Editing a minibinder against the BenY carrier domain

The target is the carrier domain of the nonribosomal peptide synthetase BenY from Aspergillus terreus.

Target sequence: TLETESEKILAQIWADLLHLDVGTLGPEDDILALGADSITAMRAVAMARIRGLGLTVSDIFATPTLAEMAQSARVVP

Starting binder: MDEVEVYFKNDIGLEETAERIVSKFKEKFGDRLEKEVVVEPDVVLAKLTVGKTIFFLIFYGEETLVVLQAPSNAIEPEIVEILRQ

The two are predicted to dock like this:
């Protein structure tokens, strides 16, 4: 089953951070290959938490595709 | 990775809160600490490196929420108390 809401949230976050059009991102895109680094990952963690998603910098580097990252994320208050 | 979350209520803003906490890390680790701090309007990001250990600190929100992400064996009680300031 699709994690479509989490994937959509993360796709928009990474599009903003990497200066990409969100329409160009798919679930198998690897954000590290697209230019993310540890500082960009920290920004993504902050932006995700504001939108109710918890993930770690470690998870981002371990599962850098949007689909896998969405599966790693957890809902936070 | 273990994660510690602390609410920090003060009126001095994200940058000053981050500066205080980073300063306490500097006090604890001394010259071993390498820091990279990025300040943005709504967030402060601090990557603190001590040897092979990296502490990721993220400061955000109107009540200055602090999120620390670091290896579980690096999150000692003294580190938690720094965040609870």
């Amino acid at each position: 089953t699709l994690e479509t809401e989490s994937e959509k949230i993360l796709a928009q976050i990474w599009a903003d951070l990497l200066h990409l059009d969100v329409g160009t991102l798919g679930p198998e895109d690897d954000i590290l290959a697209l230019g993310a680094d540890s500082i960009t990952a920290m920004r993504a963690v902050a932006m995700a938490r504001i939108r109710g998603l918890g993930l770690t910098v470690s998870d981002i580097f371990a599962t850098p595709t949007l689909a896998e990252m969405a599966q790693s994320a957890r809902v936070v208050p | 990775m273990d994660e510690v979350e602390v609410y920090f209520k003060n009126d001095i803003g994200l940058e000053e809160t981050a500066e205080r906490i980073v300063s306490k890390f500097k006090e604890k680790f001394g010259d071993r600490l390498e820091k990279e701090v990025v300040v943005e309007p709504d967030v402060v990001l601090a990557k603190l490196t001590v040897g092979k250990t990296i502490f990721f600190l993220i400061f955000y929100g109107e009540e200055t929420l602090v999120v620390l992400q670091a290896p579980s064996n690096a999150i000692e009680p003294e580190i938690v108390e720094i965040l609870r300031q």

All structures and binding effects here are model predictions, and experiments might show something different.

The first step, F56->M on binder strand 4, is predicted to be very harmful. The phenylalanine rests against target M42 and V57, whereas methionine keeps only V57. The binder shifts, and its K47 loses a hydrogen bond to target S38. A flexible side chain seems a poor substitute for a broad ring here.

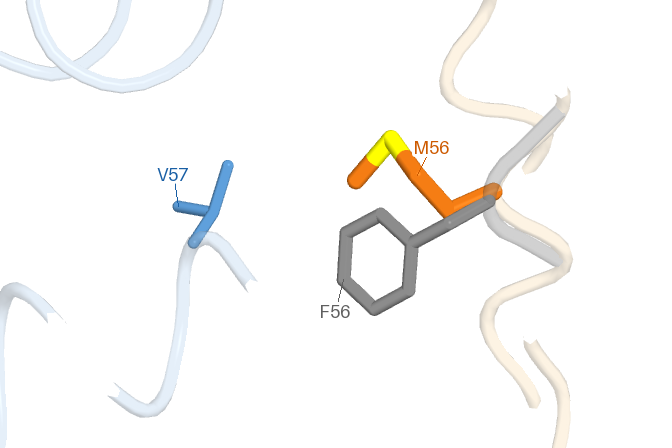
F56->M beside target V57, with the old binder laid onto the new pose (old side chain gray, new orange, target residues blue). The close-ups each come from a single predicted structure, whose polar contacts are dashed; only those that persist from model to model count as bonds in the text.

On strand 2, E40->Q is predicted to be harmful. Glutamine still touches target R43 and hydrogen bonds to it, but the glutamate's salt bridge is gone, suggesting that the charge itself matters.

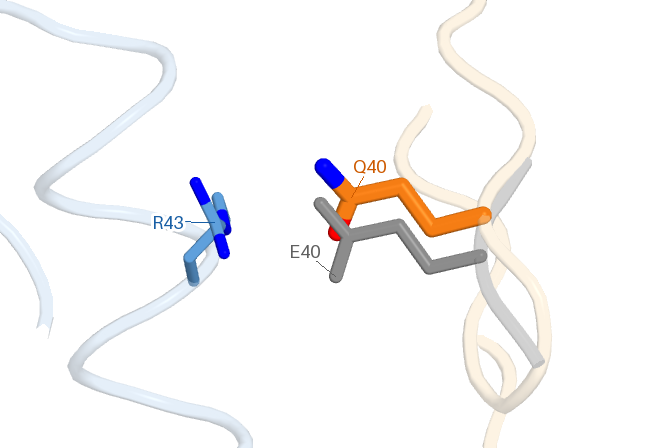
E40->Q beside target R43.

The pair L45->V/Q69->W is predicted to be very harmful. Binder L45 lies against target M42 and R43, while binder Q69 touches target T56 and hydrogen bonds to the backbone of L55 and V57. The variant cannot be placed reliably, and either the smaller valine or the bulky tryptophan could be responsible.

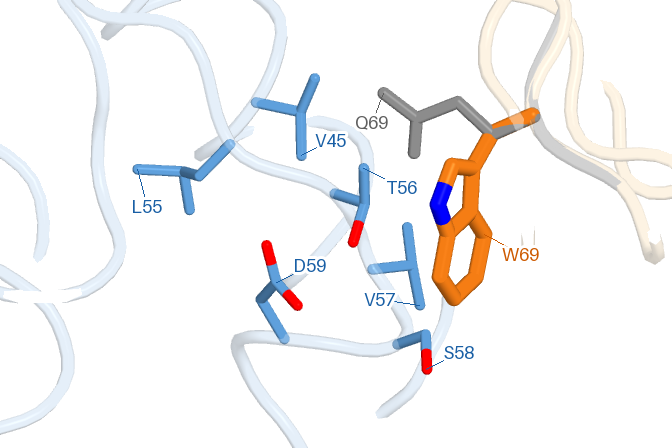
Q69->W laid onto the earlier pose, with target V45, L55, T56, V57, S58 and D59.

For E3->R/F56->M, the prediction is very harmful. Binder E3 only grazes target T56 beforehand, and no dependable binding arrangement emerges afterward. Since F56->M does badly alone, this says little about the arginine.

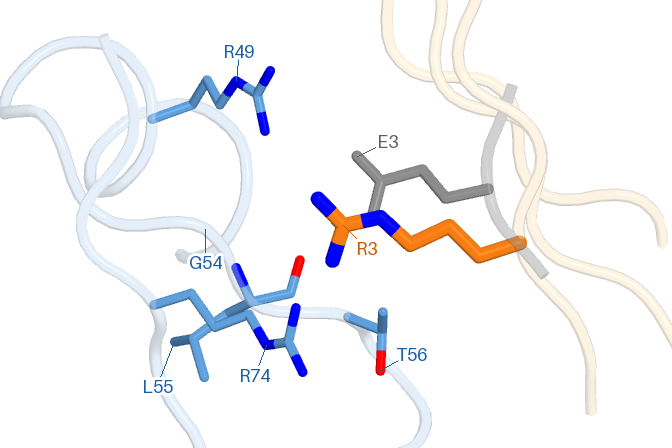
E3->R with target R49, G54, L55, T56 and R74.

Next, A46->W on binder strand 3 is predicted to be very harmful. The alanine scarcely reaches target M42, and with tryptophan the binder's placement becomes uncertain. There may be no room for so large a ring.

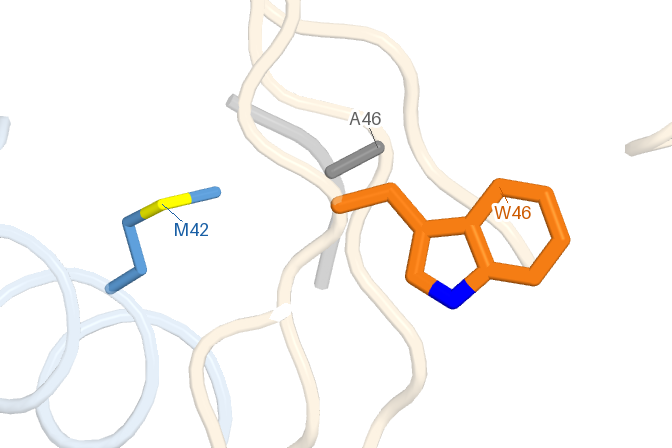
A46->W laid onto the earlier pose, near target M42.

On strand 4, I58->W is predicted to be helpful. Isoleucine contacts target M42, V45 and A46. Tryptophan keeps these, reaches V57 and hydrogen bonds to the M42 backbone. The gains may outweigh the loss of packing between binder Y60 and target I50, and between binder V67 and target R49. This variant replaces the start as the parent sequence, the design on which edits are made and judged.

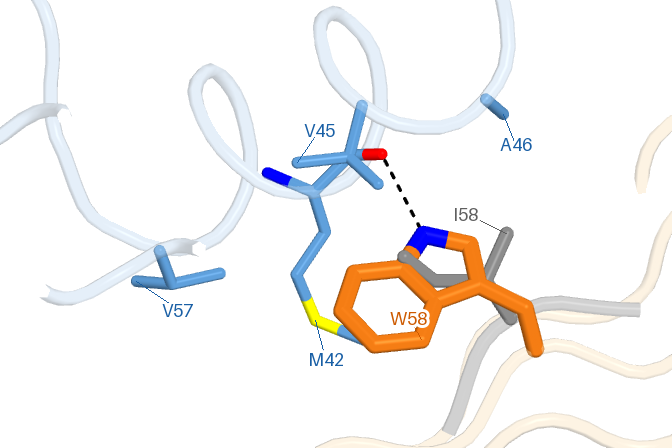
I58->W with target M42, V45, A46 and V57.

One position back, L57->Y is predicted to be very harmful. The leucine makes only glancing contact with target M42, and the tyrosine variant has no reliable placement. Side chains alternate faces along a strand, so binder position 57 probably points into the binder's own core, where tyrosine may fit poorly.

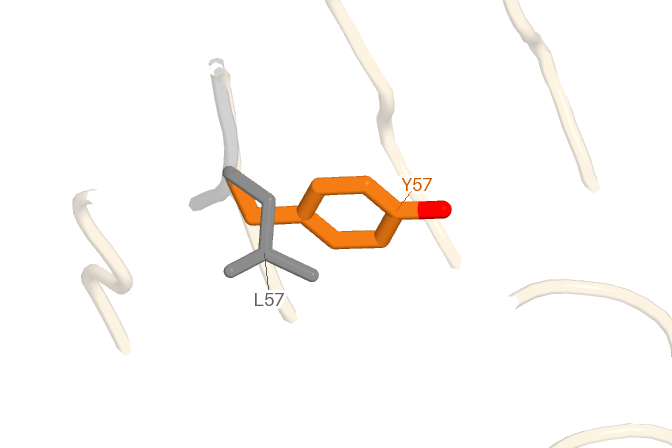
L57->Y, with no target residue close enough to draw.

At the same position, L57->F is predicted to be harmful. Phenylalanine, like leucine, hardly meets target M42, and binder V43 even gains contact with target A46. The contacts do not explain the decline, though a ring could crowd the binder's interior.

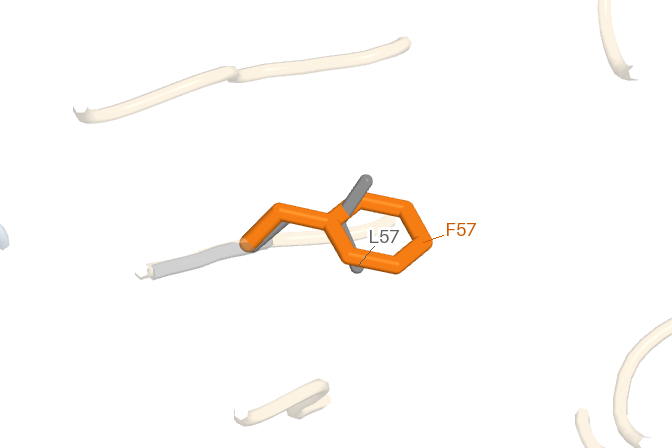
L57->F, with no target residue within drawing range.

The strand 5 edit Q69->E is predicted to be helpful, and it joins W58 in the parent sequence. Its hydrogen bonds move from the backbone of target L55 and V57 to that of V57 and S58, and it now lies against V57 as well as T56. Binder E3 also settles against target T56. A carboxylate is a good acceptor for exposed backbone NH groups at the start of a helix, which may be why it suits this spot.

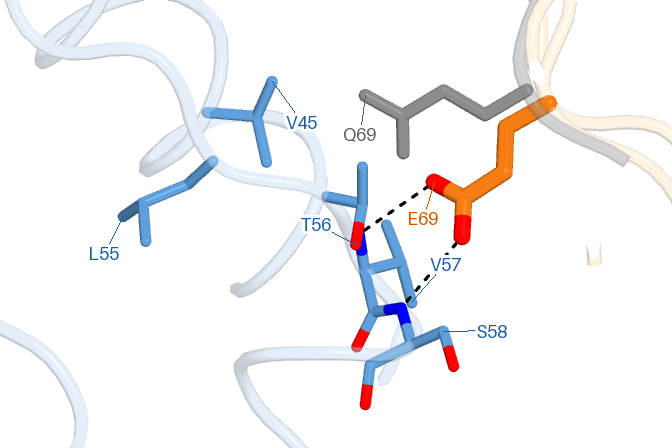
Q69->E with target V45, L55, T56, V57 and S58.

With L45->I, the prediction is harmless, with no real gain, so the parent sequence keeps leucine. Isoleucine stays against target M42 but gives up R43, apparently at little cost.

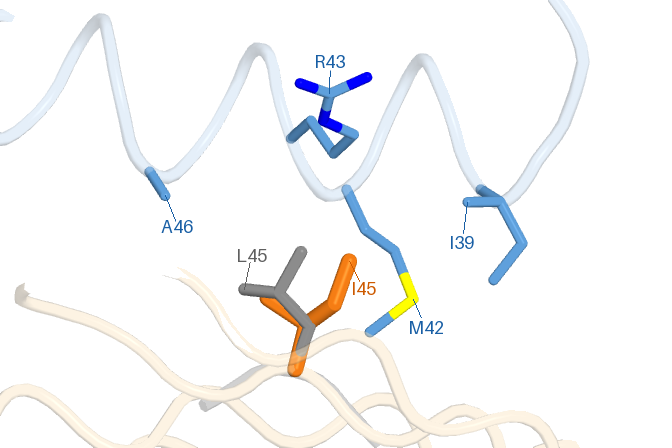
L45->I with target I39, M42, R43 and A46.

Together, E36->Q/E69->Q are predicted to be very harmful. In the parent sequence, E36 leans on target I39 and E69 engages target T56 to S58. With both charges removed, the binder cannot be positioned with confidence. Undoing the gain at position 69 probably contributes, but earlier designs dock with Q69, so E36->Q may share the blame.

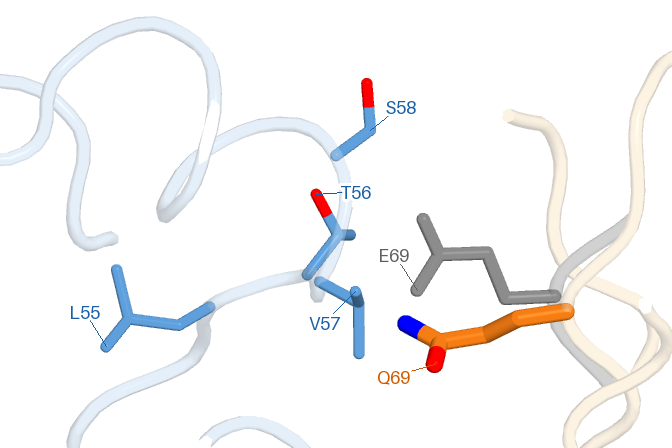
E69->Q laid onto the earlier pose, with target L55, T56, V57 and S58.

On strand 1, E3->D is predicted to be harmful. The shorter acid touches target S58 instead of T56, and binder E63 loses its salt bridge to target R49. Since the charge is unchanged, reach is a likely factor.

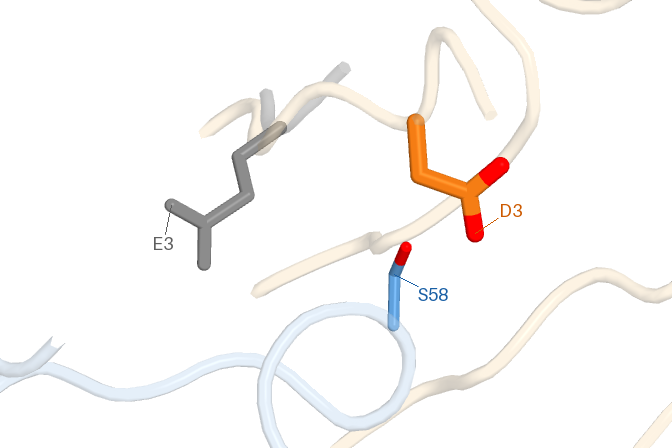
E3->D beside target S58, with the old binder laid onto the new pose.

The step L57->I is predicted to be harmless but no improvement, and it is not carried forward. Either side chain merely brushes target M42. Set beside the aromatic variants, this suggests that the position prefers an aliphatic residue of about leucine's size.

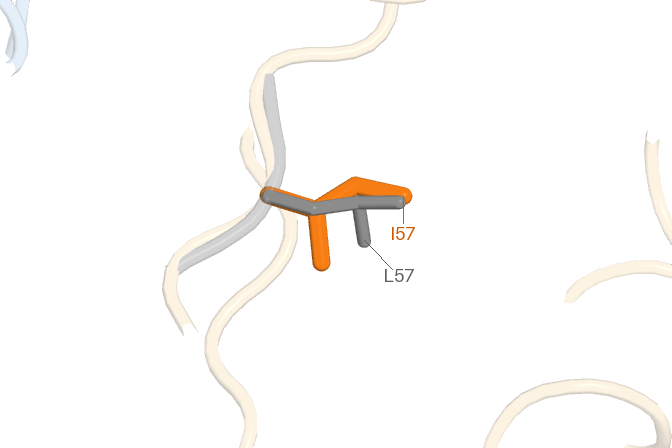
L57->I, with no target residue near enough to show.

In a binder loop, E63->Q is predicted to be harmless, an essentially neutral edit that is not kept. The salt bridge to target R49 disappears, and glutamine finds no lasting contact. This bridge seems dispensable, perhaps because binder E5 also pairs with R49.

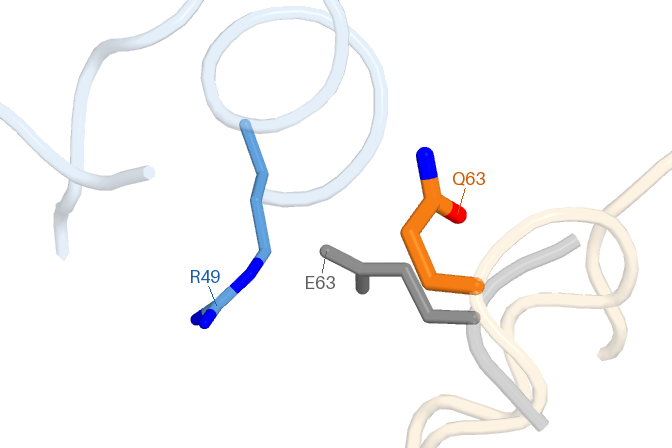
E63->Q near target R49.

The pair L45->I/W58->I is predicted to be helpful, and both edits enter the parent sequence. Binder I45 here holds both target M42 and R43. Binder I58 keeps target M42 and V45 but gives up A46, V57 and the tryptophan's backbone hydrogen bond, while binder E69 gains a further hydrogen bond to target S58. Earlier, L45->I alone is neutral and tryptophan beats isoleucine beside L45 and Q69, so the value of these residues appears to depend on their neighbors. Neither edit can take sole credit.

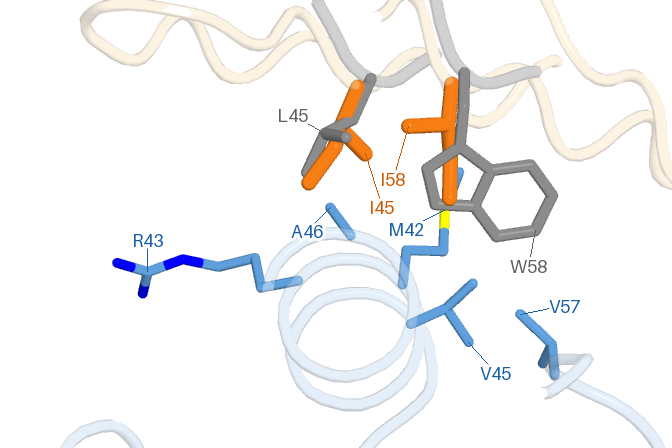
L45->I/W58->I with target M42, R43, V45, A46 and V57.

For M1->L/E69->H, the predicted effect is very harmful. Leucine largely loses the methionine's contact with target S58, and histidine keeps none of the glutamate's interactions. Binder E5 also loses its salt bridge to target R49, and binder K47 and F56 lose packing against target S38 and V57, respectively. The loss of E69 is the likelier cause, though this step does not isolate it.

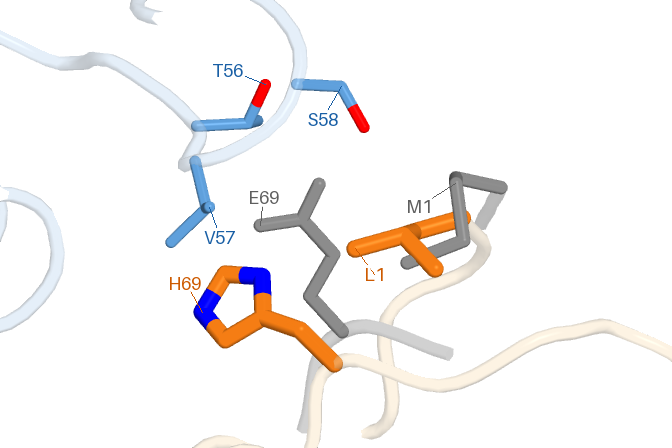
M1->L/E69->H with target T56, V57 and S58.

On strand 2, E36->D is predicted to be very harmful. Glutamate lies against target I39, and the aspartate variant yields no trustworthy arrangement. The extra methylene may be needed to cover I39, and aspartate is also generally less suited to strands.

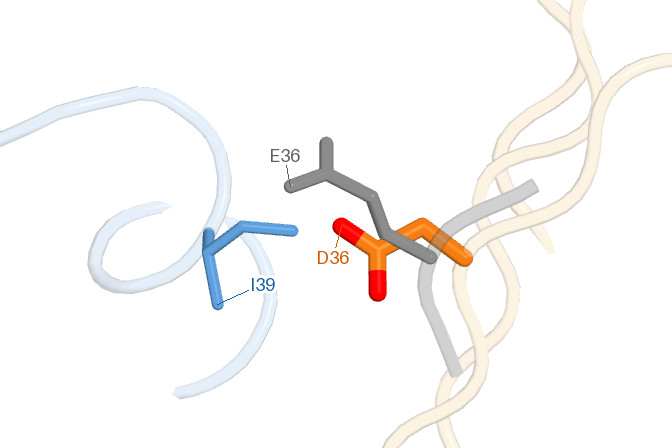
E36->D near target I39.

The single edit E69->A is predicted to be very harmful. Alanine still touches target V57, but loses T56 and the hydrogen bonds to V57 and S58. This supports the idea that the carboxylate's polar contacts anchor this side of the interface.

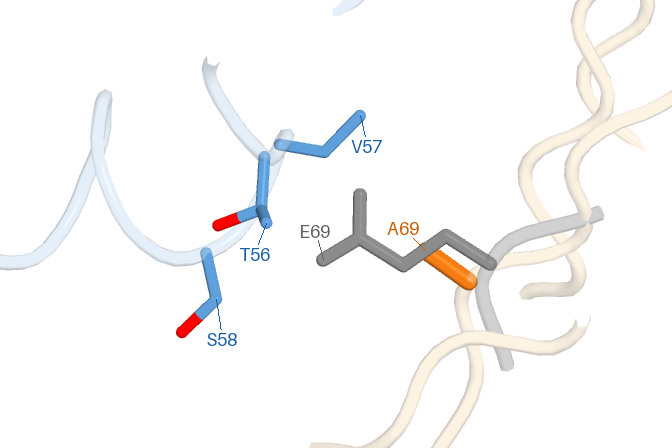
E69->A with target T56, V57 and S58.

Made together, Y60->N/E63->Y are predicted to be very harmful. Binder Y60 covers target A46 and R49, and binder E63 pairs with that arginine, whereas the variant has no dependable placement. Because glutamine is tolerated at 63, suspicion falls on the missing ring at 60, although a bulky Y63 could also interfere.

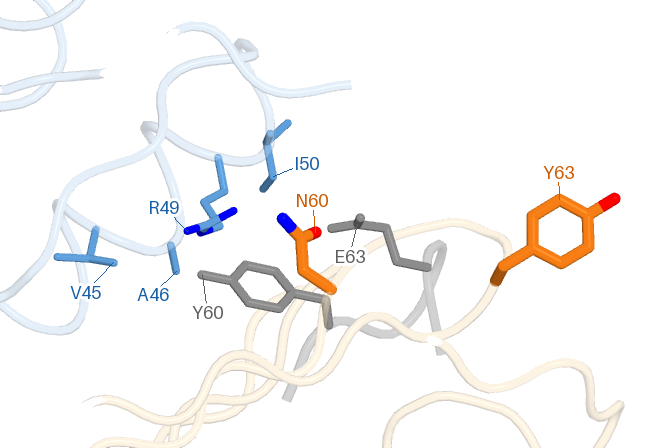
Y60->N/E63->Y with target V45, A46, R49 and I50.

The best design overall comes from the L45->I/W58->I step and is predicted to bind far better than the start. With position 58 back at isoleucine, its net edits are L45->I/Q69->E.

Final binder: MDEVEVYFKNDIGLEETAERIVSKFKEKFGDRLEKEVVVEPDVVIAKLTVGKTIFFLIFYGEETLVVLEAPSNAIEPEIVEILRQ

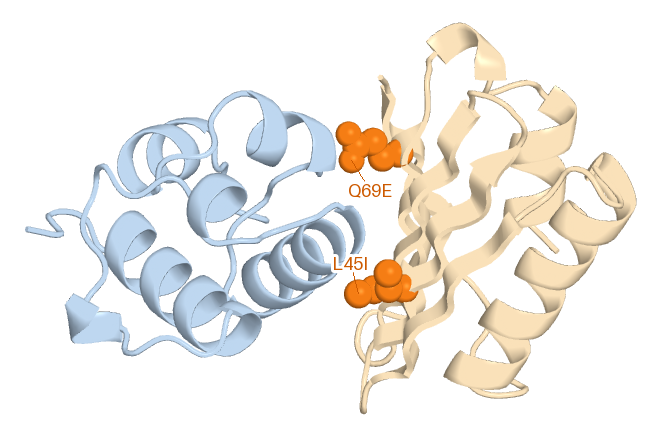
The final complex, with the target pale blue, the binder pale orange and side chains that differ from the start as orange spheres.

The predictions favor a binder sheet with a hydrophobic center over target M42, V45, A46 and V57. In the best design, that center has aromatic rings at binder positions 56 and 60 and isoleucines at 45 and 58, a pair best chosen together. Beside it, they favor glutamate at binder 69, hydrogen bonding to target V57 and S58. Around the rim, they favor a negative charge at binder 40 for target R43, and the full length of glutamate at binder 3 and 36 for target T56 and I39. Binder E5 and K47 contact target R49 and S38 but are untested, while the charge at binder 63 appears optional.

The predictions disfavor replacing binder E69, shortening E3 or E36, neutralizing E40 and trading F56 for methionine. They also disfavor aromatic side chains at binder 46 and 57, which hardly reach the target and probably serve the binder's own fold.